# Mutations in an antibody Fv modelled against a GYD domain protein

The surface covered by the antibody was a largely helical patch, edged by loops and strands, on a GYD domain-containing protein from Rhodospirillales. It mixed acidic side chains with aromatic and aliphatic ones. Nothing was tested at the bench: all structures and effects on binding were computed.

Target sequence: MRYILLGKLDPEWAGRQRERVSAAREKAKELGIEIQAVYYTHGPYDFIALISASDPYVVEAFALWYLKKKFGRIEASPALDESAMADAVDRI

Starting Fv: VH: EVQLLQSGAELVRPGALVKLSCKASGFSIKKLYIHWVKQRPEQGLEWFGWILVKFGIAIYDPKFQGKASITADTSSNTAYLQLSSLTSEDTAVYYCAGAKIGDLPLEYWGQGTSVTVSS VL: DVLMTQTPLSLPVSLGDQASISCRSSQSLDDWDRYYFLEWYLQKPGQSPKLLIYKVSNRFSGVPDRFSGSGSGTDFTLKISRVEAEDLGVYYCFQHSPRSATFGGGTKLEIK

A model of the two together, with the target as the first chain:
């Protein structure tokens, strides 16, 4: 199942991006989270990631771990492609 | 066959602390979410929170934060619920329930542990 | 916070009757931008709860086909097509998400 992660980074990790990214990718792999794309932005969030995960509980666990590491805060939302959105609408 | 075996009944005084255990057999608890559920006498079921045992990351219902601590020990295949500052409102049966990562329903249930808080 | 209202509180039946138990949530569980799960559990006297139905309508392994779940949005139903003695007990609906989970108040299925 796919999710969009919207992240805000803790300023403490400015200049330590390689270290933070390496730790986050290792944790994601341990949780069975596949990171499909990451984009850094200058809007209300610092990065946007597209991921896949087994269930929303593991995504929430990753977000809580990220916060506890003081890397930043992550908001997660289910991400539906056009075909999955059509199926969801039909079930309403 | 997965089984969850809970620790024995507790009779404790107000203000005390109790630690309840939930031991899995036939399956590694690293592959489970463990939930804790309270049932007061003649009452319904009340959810406390869950732990992703593999990482020791727990999430709580806000009304039990500070009252409850959910932990696990993967080496003993055991999850724990610690309750502090006990009052008569804590007299209940406490269940652990297991959900497989990826599946999510509470498929496995312990037999329950009765906690009685009396002065 | 999601409230779950379960009706009736008590459901007296004769063996062989059809039974219907309702569960209503305070907000939609079909929300496309949030992911909610709905399940049904049976607790027999002196026992721990047992899973019957998950994801609204899927019977758990070993659950007889006389049990069926249905519903969407805020309204969910558990039906038992022909009640047997082994079906007696208290039925709970349960909604859950990573940060919020709520049992309904329970419905006691009992013999008239």

Binder residues carry the prefix H: (heavy chain) or L: (light chain) and are numbered sequentially along each chain; unprefixed residues belong to the target. Each variant was compared with the parent, the best design up to that point, initially the starting Fv.

## H:Tyr33Thr, H:Leu52Gly, H:Leu104Ser and L:Trp32Val

H:Tyr33, in CDR-H1, hydrogen-bonded to Asp55 and the Val58 backbone, and both it and H:Leu104 lay against Asp55 and Tyr57. H:Leu52 grazed Leu31, Val58 and Ala61, while L:Trp32 covered Leu80 and Met85. Shrinking all four was predicted to be strongly deleterious. The variant could not be placed reliably, perhaps because so much packing surface was removed at once.

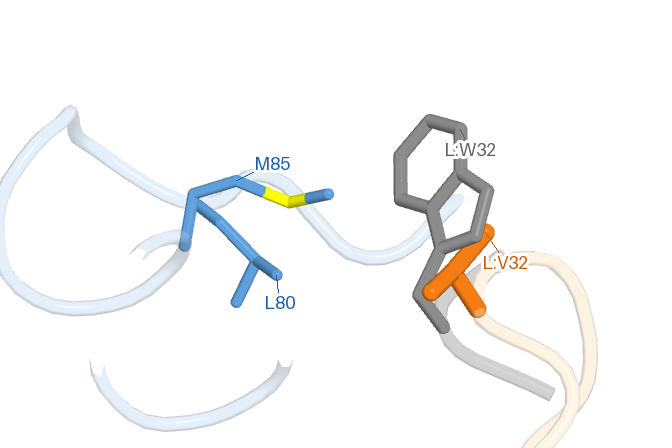
L:Trp32Val is overlaid on the parent pose near Leu80 and Met85, with the old side chain gray, the new one orange and target residues blue. These views use one predicted model apiece and draw its polar contacts as dashes; a bond that most other predictions lack is treated as absent in the text.

## H:Tyr33Phe and L:Tyr35Val

These mutations removed the hydroxyl of H:Tyr33, the partner of Asp55 and Val58, and the ring of L:Tyr35, which brushed Pro56 and Pro78. Predicted affinity fell sharply. No dependable binding mode emerged. Phenylalanine cannot make tyrosine's side-chain hydrogen bonds, a plausible cause, although the light-chain mutation may have contributed.

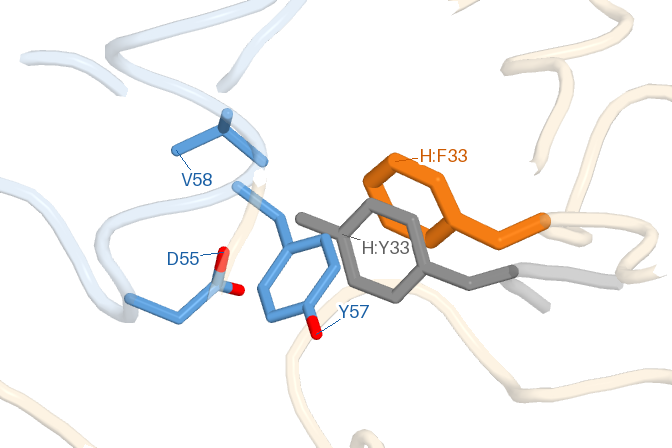
H:Tyr33Phe is shown with Asp55, Tyr57 and Val58.

## H:His35Asp and H:Ile57Asn

H:His35 lay at the fringe of Tyr57, and H:Ile57, in CDR-H2, rested on Ala61 and Leu64. The pair was expected to reduce affinity greatly, and left the pose uncertain. Asparagine probably suited that nonpolar helix face poorly, while aspartate brought negative charge toward an already acidic region.

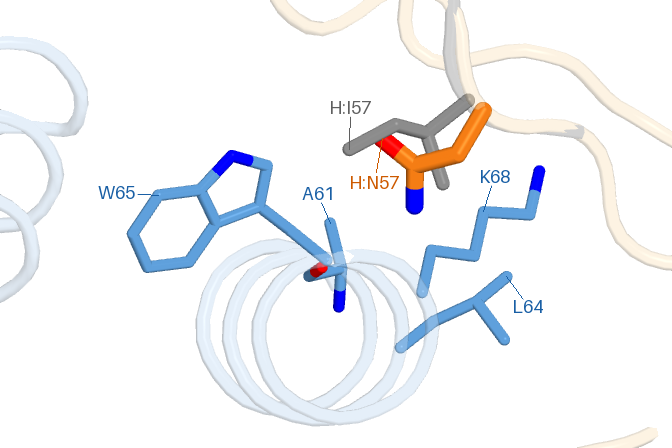
H:Ile57Asn is overlaid on the parent pose beside Ala61, Leu64 and Trp65.

## H:Tyr33Phe and H:Leu104Val

Both original residues contacted Asp55 and Tyr57, with H:Tyr33 also supplying its hydrogen bonds. This variant was predicted to diminish binding, though less severely than the preceding ones. H:Phe33 sat against Tyr57 and Val58 without hydrogen bonds, H:Val104 reached Asp55 but not Tyr57, and H:Phe55 lost contact with Glu30. Both the missing hydroxyl and the shorter aliphatic side chain probably loosened the fit.

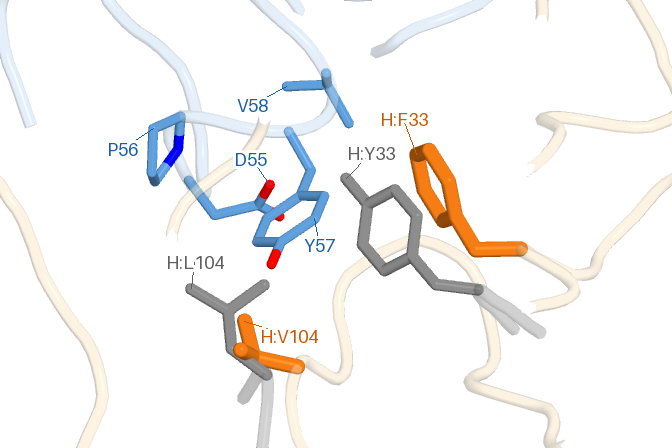
H:Tyr33Phe and H:Leu104Val are shown around Asp55, Tyr57 and Val58.

## H:Tyr33Met, H:Trp50Tyr, L:Pro98Ser and L:Arg99Asn

H:Tyr33 and H:Trp50 flanked Tyr57. In CDR-L3, L:Pro98 fitted against Pro56, Tyr57 and Glu60, and L:Arg99 formed a salt bridge with Glu60. The combination was predicted to destabilize the complex severely. Its contacts could not be established, but the likely costs included a weaker enclosure of Tyr57 and the loss of a charge pair.

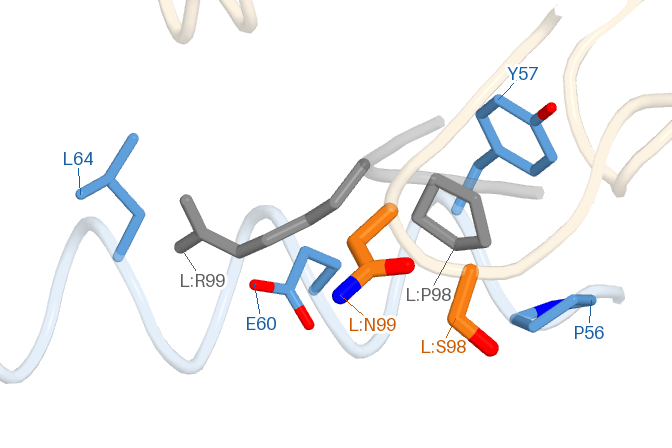
L:Pro98Ser and L:Arg99Asn are overlaid on the parent pose near Pro56, Tyr57 and Glu60.

## H:Tyr33Phe, H:Ala58Leu, H:Ile59Asp and H:Ile101Met

Alongside the Asp55 partner H:Tyr33, this variant altered H:Ile59, which lay on Glu60 and Leu64. H:Ala58 only skimmed Leu64, as H:Ile101 did Ser54 and Asp55. A large drop in affinity was predicted, with no credible pose. An aspartate facing Glu60 may have added repulsion to the loss of the tyrosine hydroxyl.

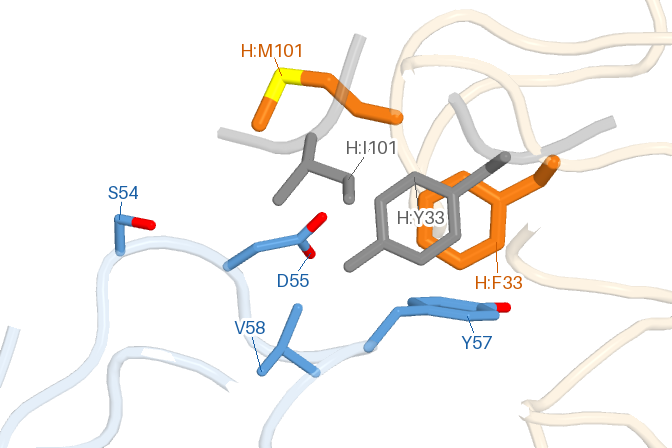
H:Tyr33Phe and H:Ile101Met are shown with Ser54, Asp55, Tyr57 and Val58.

## H:Gly102Lys and L:His96Phe

H:Gly102, in CDR-H3, hydrogen-bonded to Asp55 through its backbone, and L:His96 both touched and hydrogen-bonded to Tyr57. Replacing them was predicted to be highly deleterious. The binding mode was unresolved. Phenylalanine lacks histidine's polar nitrogens, and a side chain at H:102 may have disturbed the loop's approach to Asp55, despite lysine's complementary charge.

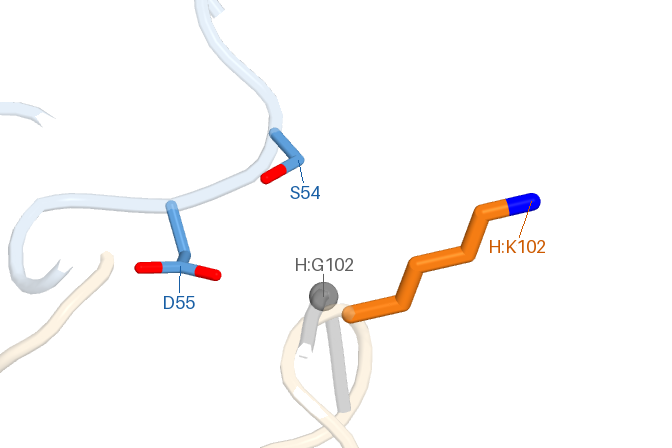
H:Gly102Lys is overlaid on the parent pose beside Ser54 and Asp55.

## H:Leu52Phe, H:Phe55Trp, H:Gly102Asp and L:Tyr35Asp

H:Phe55 leaned on Glu30 and Leu31, and H:Gly102 bonded to Asp55; H:Leu52 and L:Tyr35 made only glancing contacts. These mutations were expected to reduce affinity markedly. The Fv found no convincing position. Larger rings could have crowded CDR-H2, and aspartate at H:102 could have repelled Asp55.

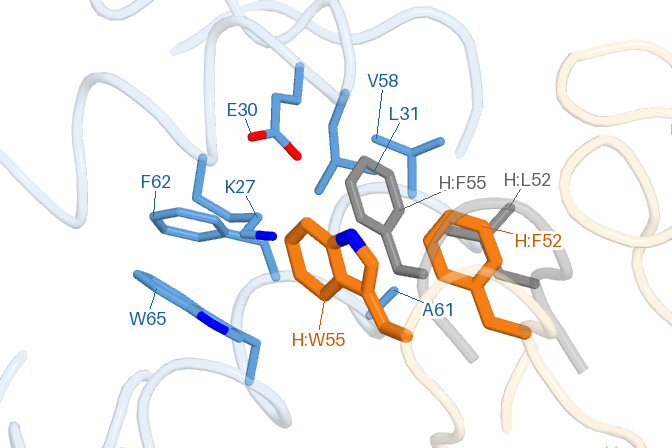
H:Phe55Trp and H:Leu52Phe are shown with target residues including Glu30, Leu31, Val58 and Ala61.

## H:Lys54Glu and H:Gly102Arg

H:Lys54 hydrogen-bonded to the backbone of Glu30, while the backbone of H:Gly102 engaged Asp55. Predicted affinity fell steeply, and the model offered no trustworthy pose. Basic and acidic replacements for H:Gly102 had now both accompanied losses, suggesting a need for glycine's small size or flexibility, although no variant changed it alone.

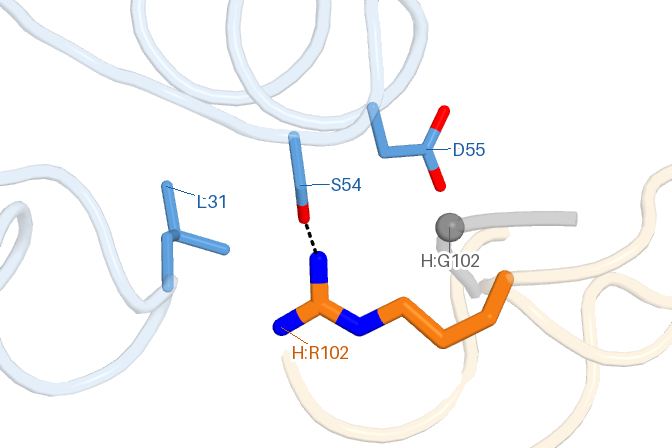
H:Gly102Arg is shown with Leu31, Ser54 and Asp55.

## H:Val53Pro, H:Phe55His, L:Asp33Tyr and L:Ser97Arg

H:Val53 had no lasting target contact, H:Phe55 met Glu30 and Leu31, L:Asp33 grazed Pro78, and L:Ser97 bonded to Tyr57 through its backbone. Together the mutations were predicted to be beneficial, and this variant became the parent.

H:His55 kept the packing on Glu30 and Leu31, and L:Arg97 kept the backbone bond. H:Pro53 made no steady contact, and L:Tyr33 merely brushed Ala88. These contacts did not explain the gain. Proline may have stiffened CDR-H2, or the more positive light chain may have suited the acidic patch, but no single mutation could be credited.

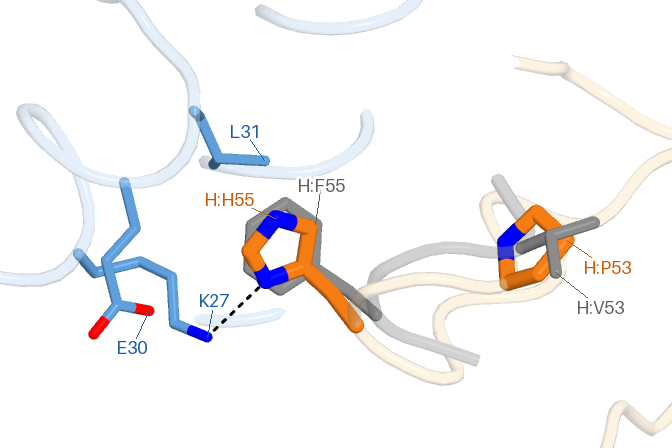
H:Phe55His and H:Val53Pro are shown near Lys27, Glu30 and Leu31.

## H:Leu52Lys, L:His96Tyr, L:Arg97Tyr and L:Arg99Lys

In the new parent, H:Leu52 lightly touched Leu31 and Ala61, L:His96 and the L:Arg97 backbone hydrogen-bonded to Tyr57, and L:Arg99 paired with Glu60. The variant was predicted to diminish binding greatly and yielded no reliable pose. Lysine preserved the charge at L:99, but bulkier rings beside Tyr57 or a charge near Leu31 may have been hard to accommodate.

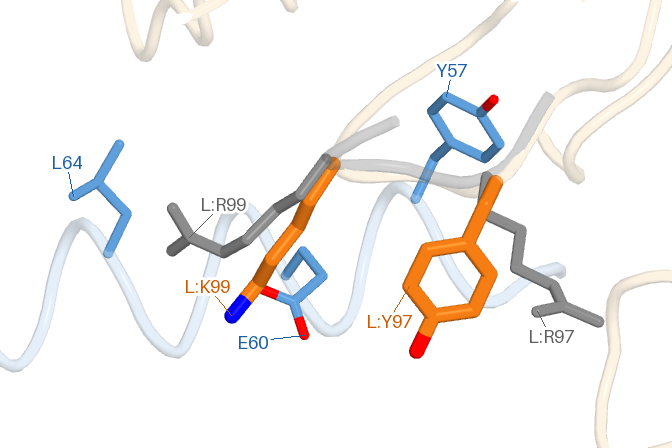
L:Arg99Lys and L:Arg97Tyr are overlaid on the parent pose near Tyr57, Glu60 and Leu64.

## H:His55Phe, H:Gly102Arg, L:Tyr33Glu and L:Arg34Trp

H:His55, here returned to phenylalanine, contacted Glu30 and Leu31, and H:Gly102 bonded to Asp55. L:Tyr33 skimmed Ala88, while L:Arg34 had no consistent partner. Substantial destabilization of the complex was predicted, with the pose undetermined. Since the starting Fv had accommodated H:Phe55, the loss of glycine was a likelier cause than the reversion.

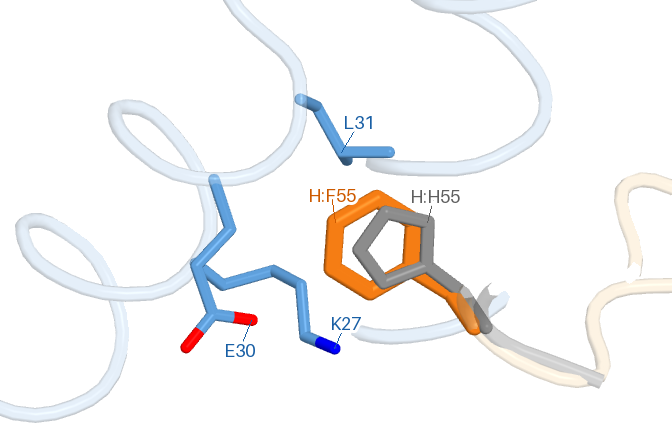
H:His55Phe is overlaid on the parent pose beside Lys27, Glu30 and Leu31.

## H:Lys54Glu and H:Ile57Leu

In this parent, H:Lys54 only grazed Glu30, and H:Ile57 packed against Ala61 alone. The two mutations were expected to enhance affinity, and both were carried forward.

H:Leu57 spread across Ala61, Leu64 and Trp65, whereas H:Glu54 had no steady contact. Leucine branches farther from the backbone than isoleucine, which probably improved its reach over this hydrophobic face, though its effect was not isolated. The tolerance of H:Glu54 here also pointed to H:Gly102Arg as the problem in their earlier pairing.

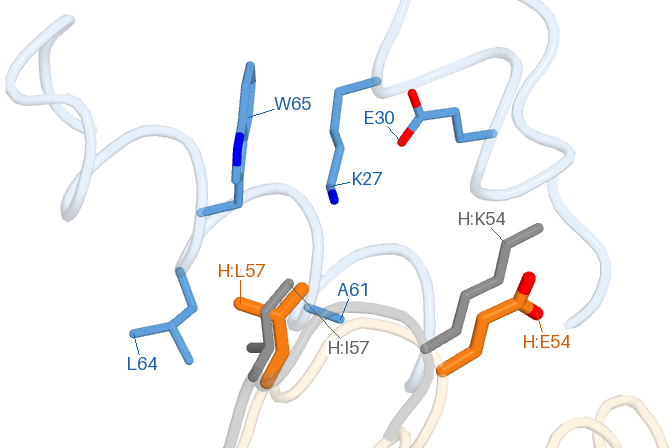
H:Ile57Leu and H:Lys54Glu are shown with Lys27, Glu30, Ala61, Leu64 and Trp65.

## H:Ile101Tyr and L:Tyr35Met

H:Ile101 lay at the margin of Ser54 and Asp55, and L:Tyr35 now rested on Met1. Predicted affinity fell considerably. L:Met35 retained the Met1 contact and H:Tyr101 still brushed Asp55, but neighbouring interactions changed. H:Tyr33 and H:Leu104 no longer packed on Asp55, H:Tyr33 lost its bond to Val58, and H:Asp103 came close to the like-charged Asp55. The larger residue at H:101 may have displaced CDR-H3.

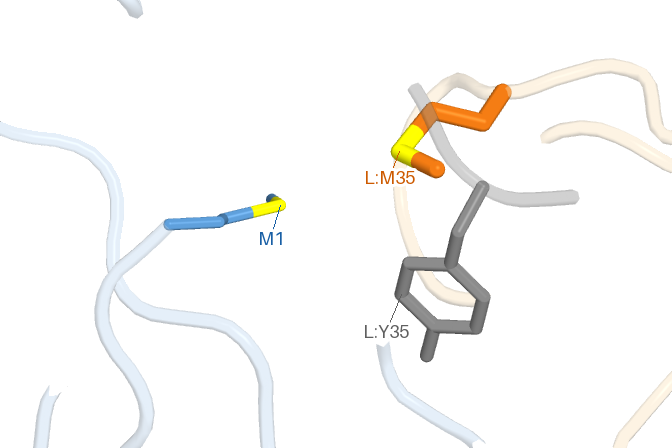
L:Tyr35Met is shown beside Met1, with the parent overlaid on the variant's pose.

## H:Gly102Pro, L:Tyr33Thr, L:Tyr35Pro and L:Pro98Gly

H:Gly102 bonded to Asp55, L:Tyr35 contacted Met1, and L:Pro98 nestled against Pro56, Tyr57 and Glu60; L:Tyr33 by now had no stable partner. This set was predicted to be severely deleterious, and no pose could be assigned with confidence. Proline restricts the backbone and has no amide hydrogen to donate to Asp55, while glycine at L:98 probably sacrificed both packing and rigidity.

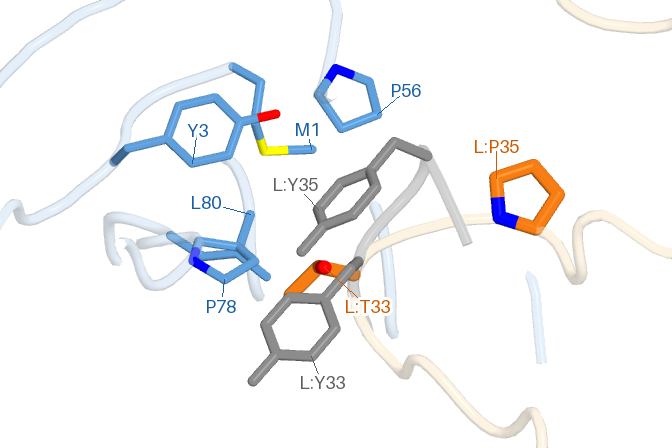
L:Tyr33Thr and L:Tyr35Pro are shown with target residues including Met1, Pro56 and Pro78.

## The resulting design and the target's preferences

The best design combined H:Val53Pro, H:Lys54Glu, H:Phe55His, H:Ile57Leu, L:Asp33Tyr and L:Ser97Arg. Its predicted binding was far better than that of the starting Fv, although the interface was modelled with only moderate confidence.

Final Fv: VH: EVQLLQSGAELVRPGALVKLSCKASGFSIKKLYIHWVKQRPEQGLEWFGWILPEHGLAIYDPKFQGKASITADTSSNTAYLQLSSLTSEDTAVYYCAGAKIGDLPLEYWGQGTSVTVSS VL: DVLMTQTPLSLPVSLGDQASISCRSSQSLDDWYRYYFLEWYLQKPGQSPKLLIYKVSNRFSGVPDRFSGSGSGTDFTLKISRVEAEDLGVYYCFQHRPRSATFGGGTKLEIK

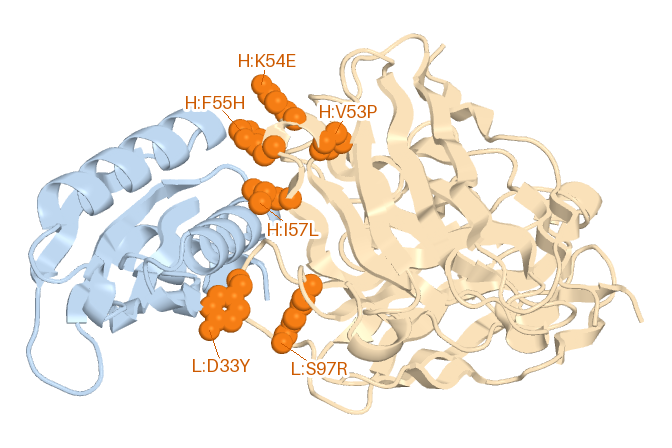
The final complex is shown with the target pale blue, the binder pale orange and side chains that differ from the start as orange spheres.

The predictions favored an interface centred on Asp55 and Tyr57. Around Asp55, they favored a hydroxyl-bearing ring at H:33, glycine at H:102 and leucine at H:104. Tyr57 was enclosed by H:Tyr33, H:Trp50, H:Leu104 and L:Pro98, with hydrogen bonds from L:His96 and the L:97 backbone. Glu60 was matched by the positive charge of L:Arg99 and the nonpolar surface of H:Ile59.

The gains came with changes around this core. The modelled complex favored leucine at H:57 over Ala61, Leu64 and Trp65, and accommodated histidine at H:55, which lay on Glu30 and Leu31 and, in the final model, hydrogen-bonded to Lys27.

The predictions argued against replacing H:Tyr33 or H:Gly102, enlarging H:101, disturbing the side chains around Tyr57, or bringing acidic groups close to Asp55 and Glu60. Because every variant carried several mutations, these preferences remained inferences from combinations.